# Mutating a nanobody against a Hyphomicrobiales phospholipase

The target is a phospholipase from Hyphomicrobiales.

Target sequence: MPDTEFVSPHAPEPLPQSPSGRQWWDLNVRSDAERWAGLNRSGPGLDAFITAELERTGLPAGKLALVGFSQGTMMALHVGLRRPQALAGIIGYSGILAGAEHLKGEIKSRPPVFLAHGTMDQVIPVDALVSSVEALAENEVPRSWHVAHGMAHGIDRTGLSLGAEFLQKRLS

Starting nanobody, numbered sequentially rather than by an antibody scheme: QVQLQESGGGLVQPGGSLRLSCAASGDTSGLLLVGWYRQSPGKQRELVATILRSGRTDHVYSVKGRFTISRENAKNAWYLQMNSLKPEDTGVYYCHAFFKGYRQSWGQGTQVTVSS

Structure prediction before any mutation:
Amino acid sequence: MPDTEFVSPHAPEPLPQSPSGRQWWDLNVRSDAERWAGLNRSGPGLDAFITAELERTGLPAGKLALVGFSQGTMMALHVGLRRPQALAGIIGYSGILAGAEHLKGEIKSRPPVFLAHGTMDQVIPVDALVSSVEALAENEVPRSWHVAHGMAHGIDRTGLSLGAEFLQKRLS
Amino acid sequence: QVQLQESGGGLVQPGGSLRLSCAASGDTSGLLLVGWYRQSPGKQRELVATILRSGRTDHVYSVKGRFTISRENAKNAWYLQMNSLKPEDTGVYYCHAFFKGYRQSWGQGTQVTVSS
């Protein structure tokens, strides 16, 4: 990926556990309704950041991909699927497609999605991979996935390598 | 508790086919996914294919187009159809089931040998 620029937006809210850490919404929020509210509150900021980066670089949407982990996966899926111009692709590590019941009425584009998840993830159980894949399929979003046997909340070497291959194919 | 039993392994020539079966007994409520894994001589056990409780499947690149994971409808059985077999496919094949509440089960394995 030598011709690829990596850009990381700062989340707007500080993490309670770390003075330098940032979050998109309060990490103590656990209900579906609270996740949905946080995504809709924070989503416009990420959307504006993506637009600004496309304008800055002069690149078309199909040359920009999103990569997320945990809460960042929720943000990447929420915003990326609601952009009118399809991005190159979305990688989601250890996250969930939140608010799946709203997606059919709100989806605007169908970039391919690669998801990876550990079977022993106790922060976001692997059930989330299963439900996210189903929601993507119901909305005709191209998807593939990696199940990391025995992994907790993280990214394994295989998941990282498969994600890199996915990006290479999408950004070439 | 769930017990898994693989069958269908054997000796086959390169280019041949085998169909592996995995039968479950016991309580399969809460099943999330099933995987087929293989362990080649001197190597670590590796994932070959997965099937989610919804029936959706994925396969690792090295077997894509040659192997197909599937399930018996509404039954406690899963299959790995293996076509165009190569010597590199030699190994012990295991099925693995993962359930809600972090329950899991491995089968005992079935030997697949691809040799001329």
């Amino acid at each position: 990926m030598p011709d690829t620029e990596f850009v990381s937006p700062h989340a707007p809210e500080p993490l309670p556990q770390s003075p330098s850490g940032r979050q998109w919404w309060d990490l103590n929020v656990r209900s579906d309704a609270e996740r949905w509210a946080g995504l809709n509150r924070s989503g416009p900021g990420l959307d504006a950041f993506i637009t600004a980066e496309l304008e800055r670089t002069g690149l078309p949407a199909g040359k920009l991909a999103l990569v997320g982990f945990s809460q960042g996966t929720m943000m990447a899926l929420h915003v990326g699927l609601r952009r009118p111009q399809a991005l190159a692709g979305i990688i989601g590590y250890s996250g969930i497609l939140a608010g799946a019941e709203h997606l059919k009425g709100e989806i605007k584009s169908r970039p391919p999605v690669f998801l990876a998840h550990g079977t022993m993830d106790q922060v976001i159980p692997v059930d989330a991979l299963v439900s996210s894949v189903e929601a993507l399929a119901e909305n005709e979003v191209p998807r593939s996935w990696h199940v990391a046997h025995g992994m907790a909340h993280g990214i394994d070497r295989t998941g990282l390598s498969l994600g890199a291959e996915f990006l290479q194919k999408r950004l070439s | 508790q769930v017990q898994l039993q693989e069958s269908g392994g054997g000796l086959v020539q390169p280019g041949g086919s085998l169909r592996l079966s995995c039968a479950a007994s016991g309580d399969t409520s809460g099943l999330l996914l099933v995987g087929w894994y293989r362990q080649s001589p001197g190597k670590q056990r590796e994932l070959v294919a997965t099937i989610l409780r919804s029936g959706r499947t994925d396969h690792v690149y090295s077997v894509k187009g040659r192997f197909t994971i599937s399930r018996e409808n509404a039954k406690n059985a899963w299959y790995l159809q293996m076509n165009s077999l190569k010597p590199e496919d030699t190994g012990v094949y295991y099925c693995h089931a993962f359930f809600k509440g972090y329950r899991q089960s491995w089968g005992q394995g079935t030997q697949v040998t691809v040799s001329s």

None of these binders has been made or assayed, and every structure and outcome is computed rather than measured.

## The CDR2 side of the interface

What happens with D58Y, which puts a tyrosine in place of an aspartate in the binder's CDR2?

Prediction: The candidate is far inferior by the score, and the starting design remains the reference. Asp58 lies against the target's Trp145, in a strand, and hydrogen bonds to its backbone. With tyrosine, the binder cannot be placed reliably on the target. The ring may be too bulky for such a close approach.

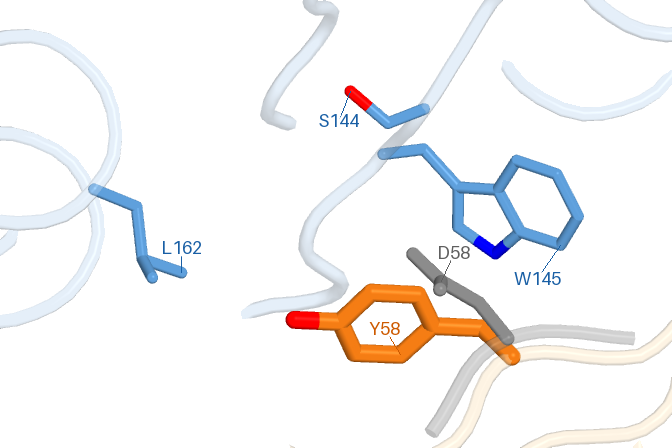
D58Y near the target's Ser144 and Trp145, with the old side chain in gray, the new one in orange and target residues in blue. These views use one predicted model apiece and draw its polar contacts as dashes; the discussion ignores those that don't recur across predictions.

How does S54R, serine to arginine in CDR2, compare?

Prediction: The modelled interface improves greatly, and this candidate becomes the reference. Ser54 only grazes the target's Glu134, whereas Arg54 lies along it and forms a salt bridge with Glu138 on the same helix. The binder's Arg53 also gains a salt bridge to Glu134, and its Arg56 meets the target's Val133. A long, positive side chain appears to suit this acidic patch.

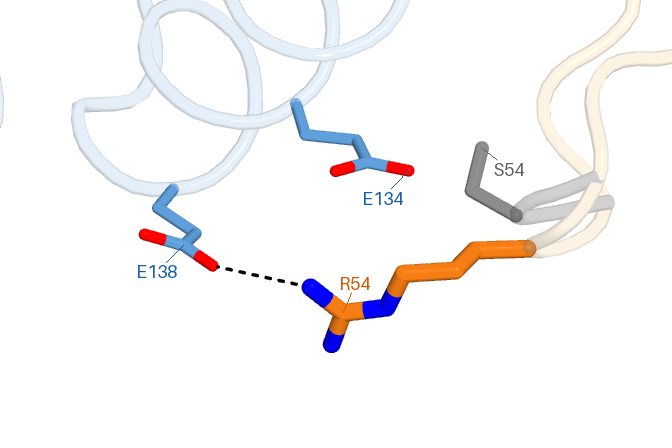
S54R beside the target's Glu134 and Glu138.

What if that arginine becomes asparagine, R54N?

Prediction: Predicted affinity falls sharply, so Arg54 stays. Asparagine is short and neutral, unable to reproduce the salt bridge to the target's Glu138, and no dependable binding arrangement emerges. Together with the serine result, this suggests a need for reach, positive charge or both.

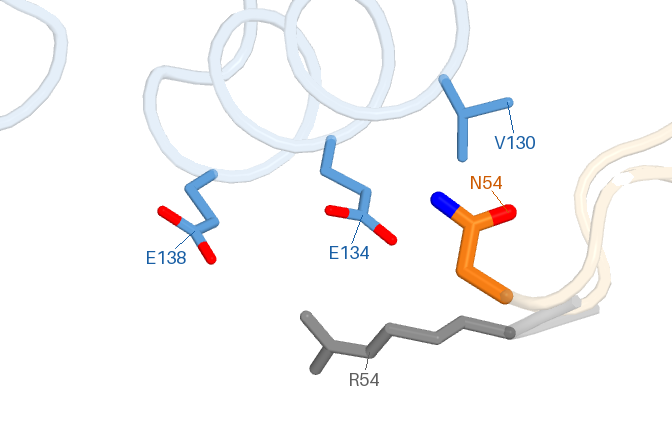
R54N with the target's Val130, Glu134 and Glu138.

## Contacts with the target's backbone

In CDR3, what comes of exchanging tyrosine for valine, Y102V?

Prediction: The mutation is predicted to be severely damaging and is dropped. Tyr102 rests against Met120 and Gln122 in a target loop and hydrogen bonds to the backbone of Asp121 between them. The valine complex is too uncertain to describe, but a short side chain without a hydroxyl is unlikely to do either job.

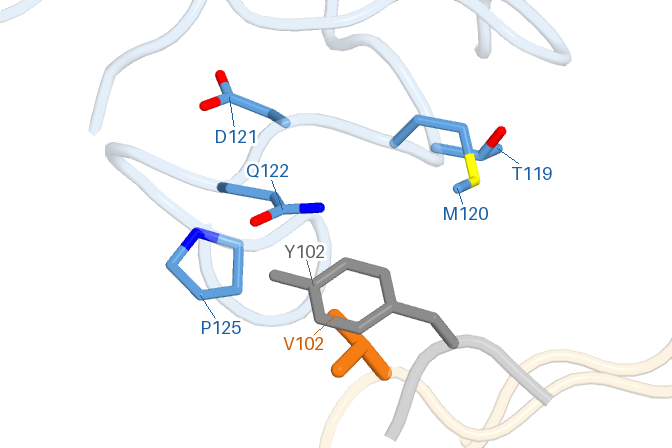
Y102V at the target loop containing Met120, Asp121 and Gln122.

Back in CDR2, how does proline fare in D58P?

Prediction: This candidate is inferior by the score and is set aside. In the reference, Asp58 touches the target's Ser144 and Trp145 and bonds to the latter's backbone, while proline only brushes Trp145. The binder's Thr50 loses its hydrogen bond to Trp145 and its contact with the target's Val147, and binder Arg56 leaves target Val133. New contacts may compensate in part: binder His59 meets Trp145, and binder Tyr61 touches and hydrogen bonds to target His146.

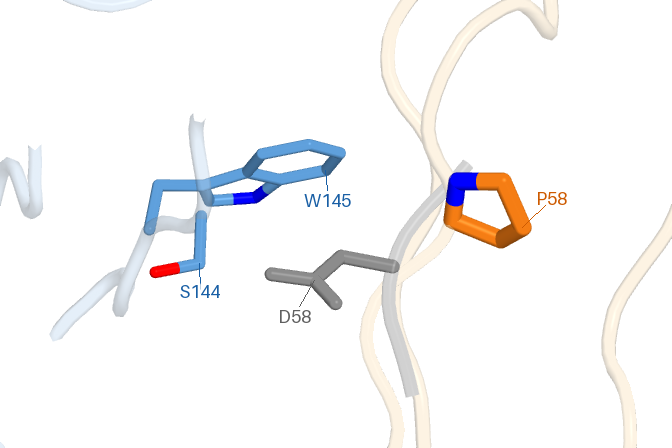
D58P next to the target's Ser144 and Trp145.

## CDR1 and the surrounding contacts

What does L32F, leucine to phenylalanine in CDR1, do?

Prediction: The modelled interface deteriorates badly, and Leu32 is retained. The leucine sits against Asp127 on the target's helix. Phenylalanine leaves the binder without a trustworthy placement, possibly because its larger, rigid ring does not fit there.

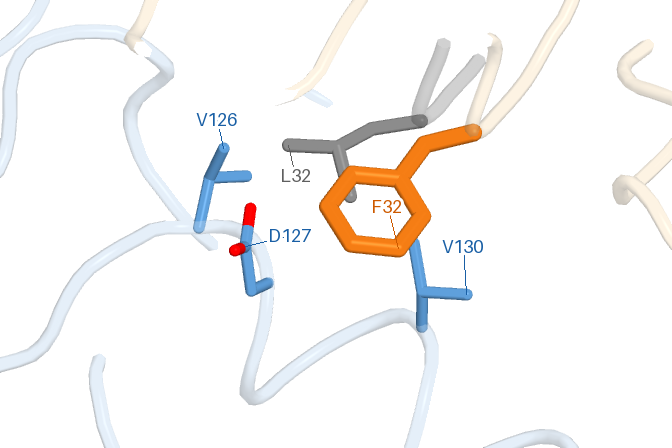
L32F near the target's Val126, Asp127 and Val130.

What follows from H96K, histidine to lysine at the base of CDR3?

Prediction: Predicted affinity falls steeply, so the reference is unchanged. Lysine keeps the histidine's contact with the target's His149 and even adds a hydrogen bond to it. However, the binder's Leu33 and Thr50 both lose touch with the target's Val147, and Thr50 no longer bonds to target Trp145. The local gain seems outweighed by these losses along the strand.

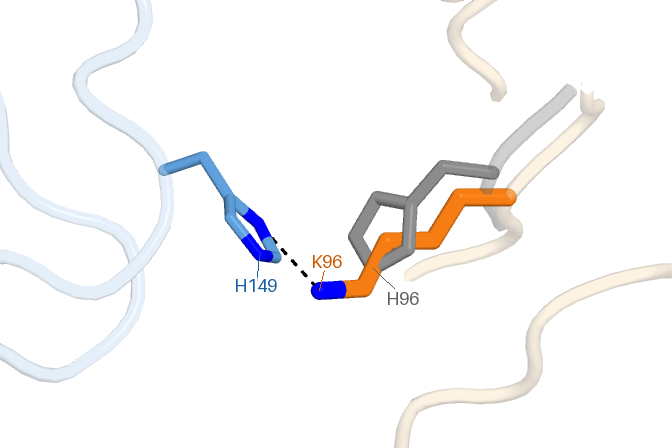
H96K beside the target's His149.

How does the design respond to L33F, another leucine-to-phenylalanine mutation in CDR1?

Prediction: The mutation is predicted to be advantageous and joins S54R in the reference. Leu33 contacts the target's Val147, while Phe33 reaches both Val147 and Val126. Spanning two nonpolar side chains plausibly makes up for the contacts that disappear, between binder Thr50 and Val147 and between binder His96 and target His149.

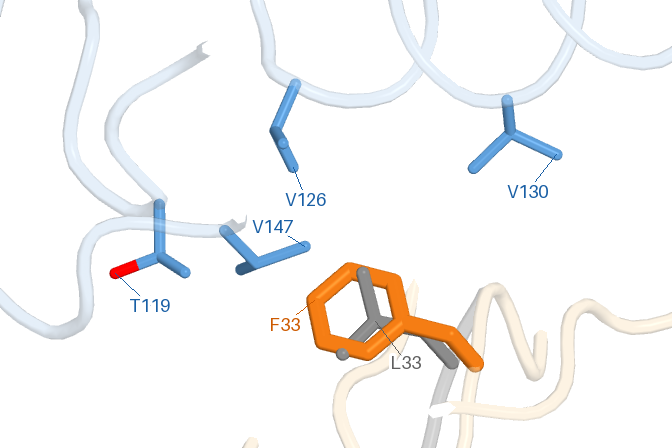
L33F among the target's Thr119, Val126, Val130 and Val147.

What about the same exchange in CDR2, L52F?

Prediction: By the score this candidate is far inferior, and Leu52 stays. The leucine nestles against the target's Val130, Val133 and Trp145. Phenylalanine keeps these partners and adds Leu129, but the binder's Thr50 and Asp58 both lose their hydrogen bonds to Trp145, and Asp58 parts from target Ser144. The extra bulk probably pushes CDR2 away from the strand.

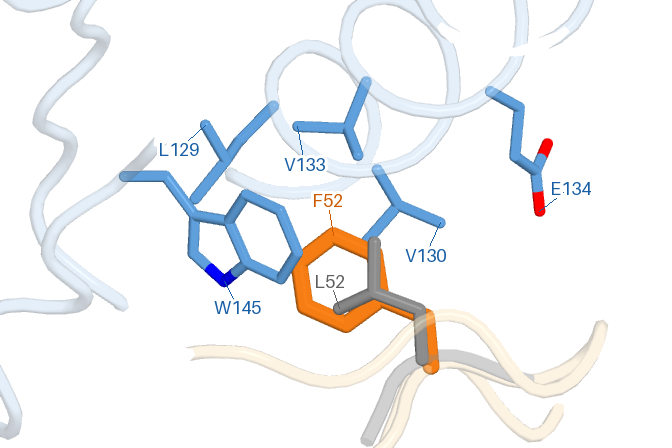
L52F with the target's Leu129, Val130, Val133 and Trp145.

What happens when L32A shortens the CDR1 leucine to alanine?

Prediction: There is a large fall in predicted affinity, and the mutation is discarded. Alanine gives up the leucine's contact with the target's Asp127 and only skims Val130. A new salt bridge from binder Arg53 to Asp127 does not rescue the candidate. Since phenylalanine also fares poorly, position 32 appears to need something near leucine's size and shape.

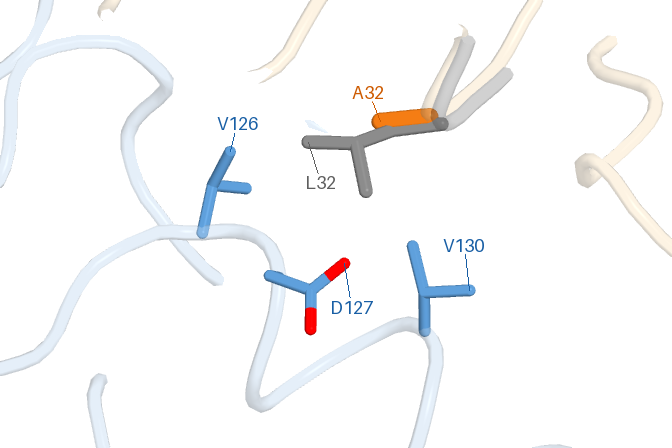
L32A near the target's Val126, Asp127 and Val130.

## Across CDR2 and CDR3

What is the effect of R56N, arginine to asparagine in CDR2?

Prediction: Predicted affinity rises, and the reference now carries R56N alongside L33F and S54R. Arg56 forms a salt bridge with the target's Glu134 and touches Ala137, but it also sits close to the target's positive Arg143. Asn56 simply rests against target Val133. Relief from repulsion may be worth more than the lost salt bridge, especially with other binder arginines nearby to pair with Glu134.

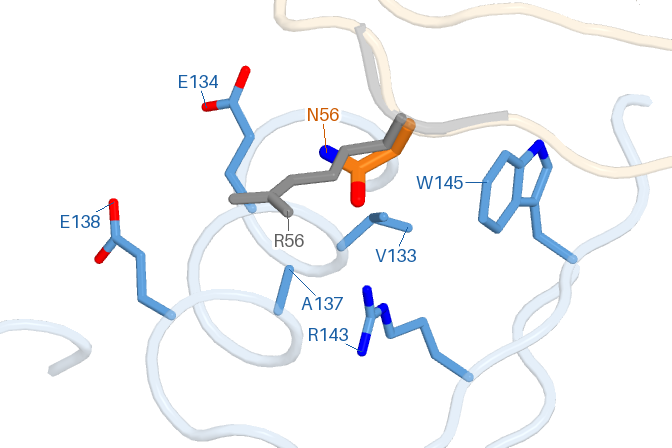
R56N among the target's Val133, Glu134, Ala137 and Arg143.

How does F98Q, phenylalanine to glutamine in CDR3, turn out?

Prediction: The mutation is predicted to be tolerated, with no clear gain, so the reference keeps Phe98. The ring contacts the target's Thr119, Met120 and Val126, of which glutamine retains only Thr119. Meanwhile, binder His96 regains its contact with target His149, which may offset the loss.

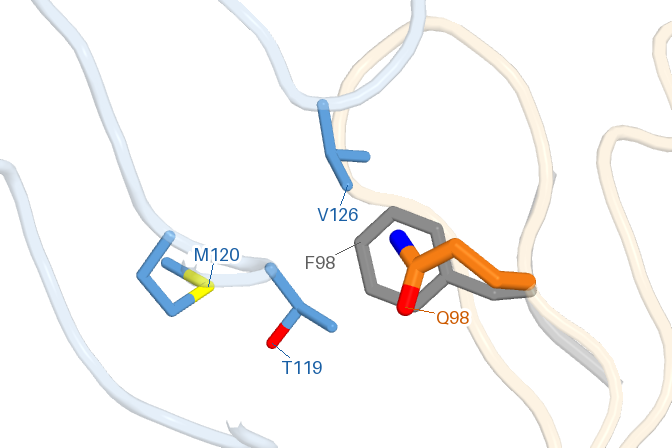
F98Q beside the target's Thr119, Met120 and Val126.

What if D58N turns the CDR2 aspartate into its neutral counterpart, asparagine?

Prediction: The candidate is about level with the reference by the score and is not adopted. Asn58 loses the aspartate's contact with the target's Ser144 but still lies against Trp145 and hydrogen bonds to its backbone. This suggests that compact shape and hydrogen bonding matter more here than negative charge.

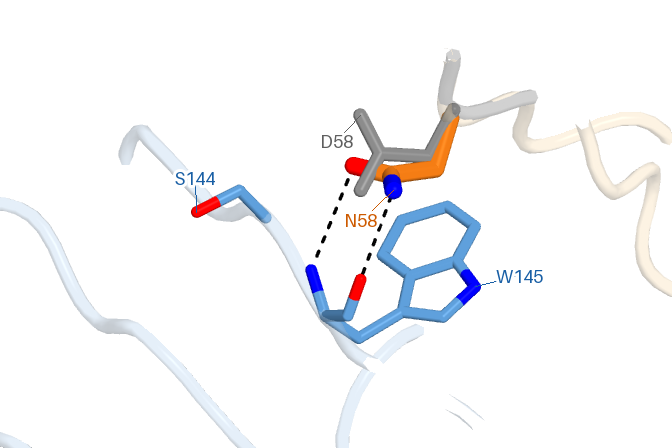
D58N next to the target's Ser144 and Trp145.

Where does K100R, lysine to arginine in CDR3, leave the design?

Prediction: Predicted affinity is essentially unchanged, and Lys100 remains. Both side chains are positive, and each makes only glancing contact with the target's Asp127, so the exchange probably has little to act on.

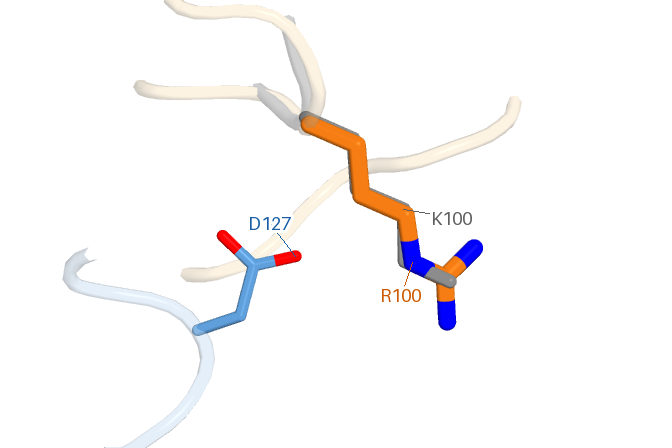
K100R near the target's Asp127.

What results from D58F, aspartate to phenylalanine in CDR2?

Prediction: The modelled interface deteriorates greatly, and Asp58 is kept. Phenylalanine still touches the target's Trp145 but loses the backbone hydrogen bond and the contact with Ser144. Of the replacements at position 58, only asparagine is seen to preserve that bond, and only asparagine is tolerated, which points to a need for a small polar group.

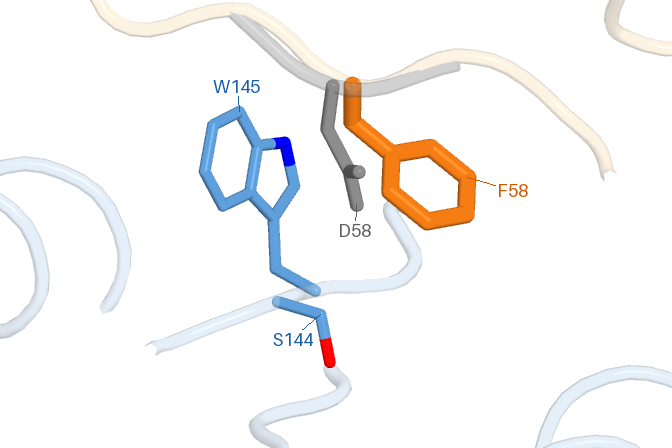
D58F next to the target's Ser144 and Trp145.

## The whole interface

The best design overall carries L33F, S54R and R56N. It is far superior to the start by the score, and its interface is predicted with confidence.

Final nanobody: QVQLQESGGGLVQPGGSLRLSCAASGDTSGLLFVGWYRQSPGKQRELVATILRRGNTDHVYSVKGRFTISRENAKNAWYLQMNSLKPEDTGVYYCHAFFKGYRQSWGQGTQVTVSS

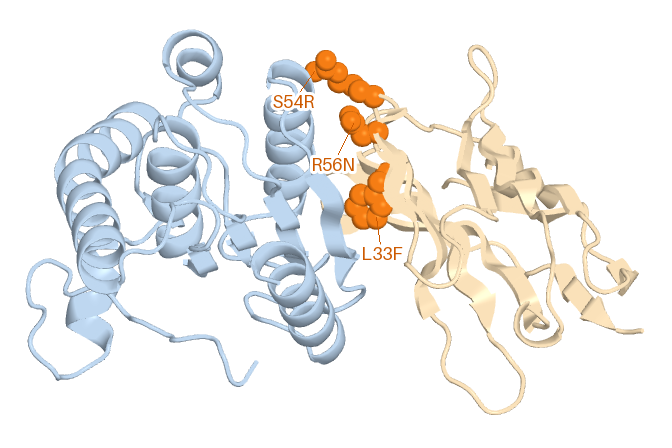
The final complex, with the target in pale blue, the binder in pale orange and the side chains changed by L33F, S54R and R56N as orange spheres.

Facing the target's acidic helix, the predictions favor arginines at binder positions 53 and 54. Both pair with Glu134 in the final model, although Arg54 reaches Glu138 in an earlier one. At position 56, near the target's Arg143, they prefer neutral asparagine to arginine.

For nonpolar contacts, they favor sizes matched to each site: phenylalanine at binder position 33 across the target's Val126 and Val147, leucine at 52 against Val130, Val133 and Trp145, and leucine at 32 beside Asp127. The binder's Tyr37 and Trp106 contact target His149, though no candidate tests their importance.

The predictions also favor preserving the hydrogen bonds from binder Thr50 and from aspartate or asparagine at 58 to target Trp145, and from binder Tyr102 to the backbone of target Asp121. Position 98 accepts glutamine, and 100 accepts arginine. They disfavor aromatic residues or proline at 58, phenylalanine at 32 or 52, alanine at 32, asparagine at 54, lysine at 96 and valine at 102. In these models, an added contact is a poor trade when it comes with the loss of hydrogen bonding to Trp145.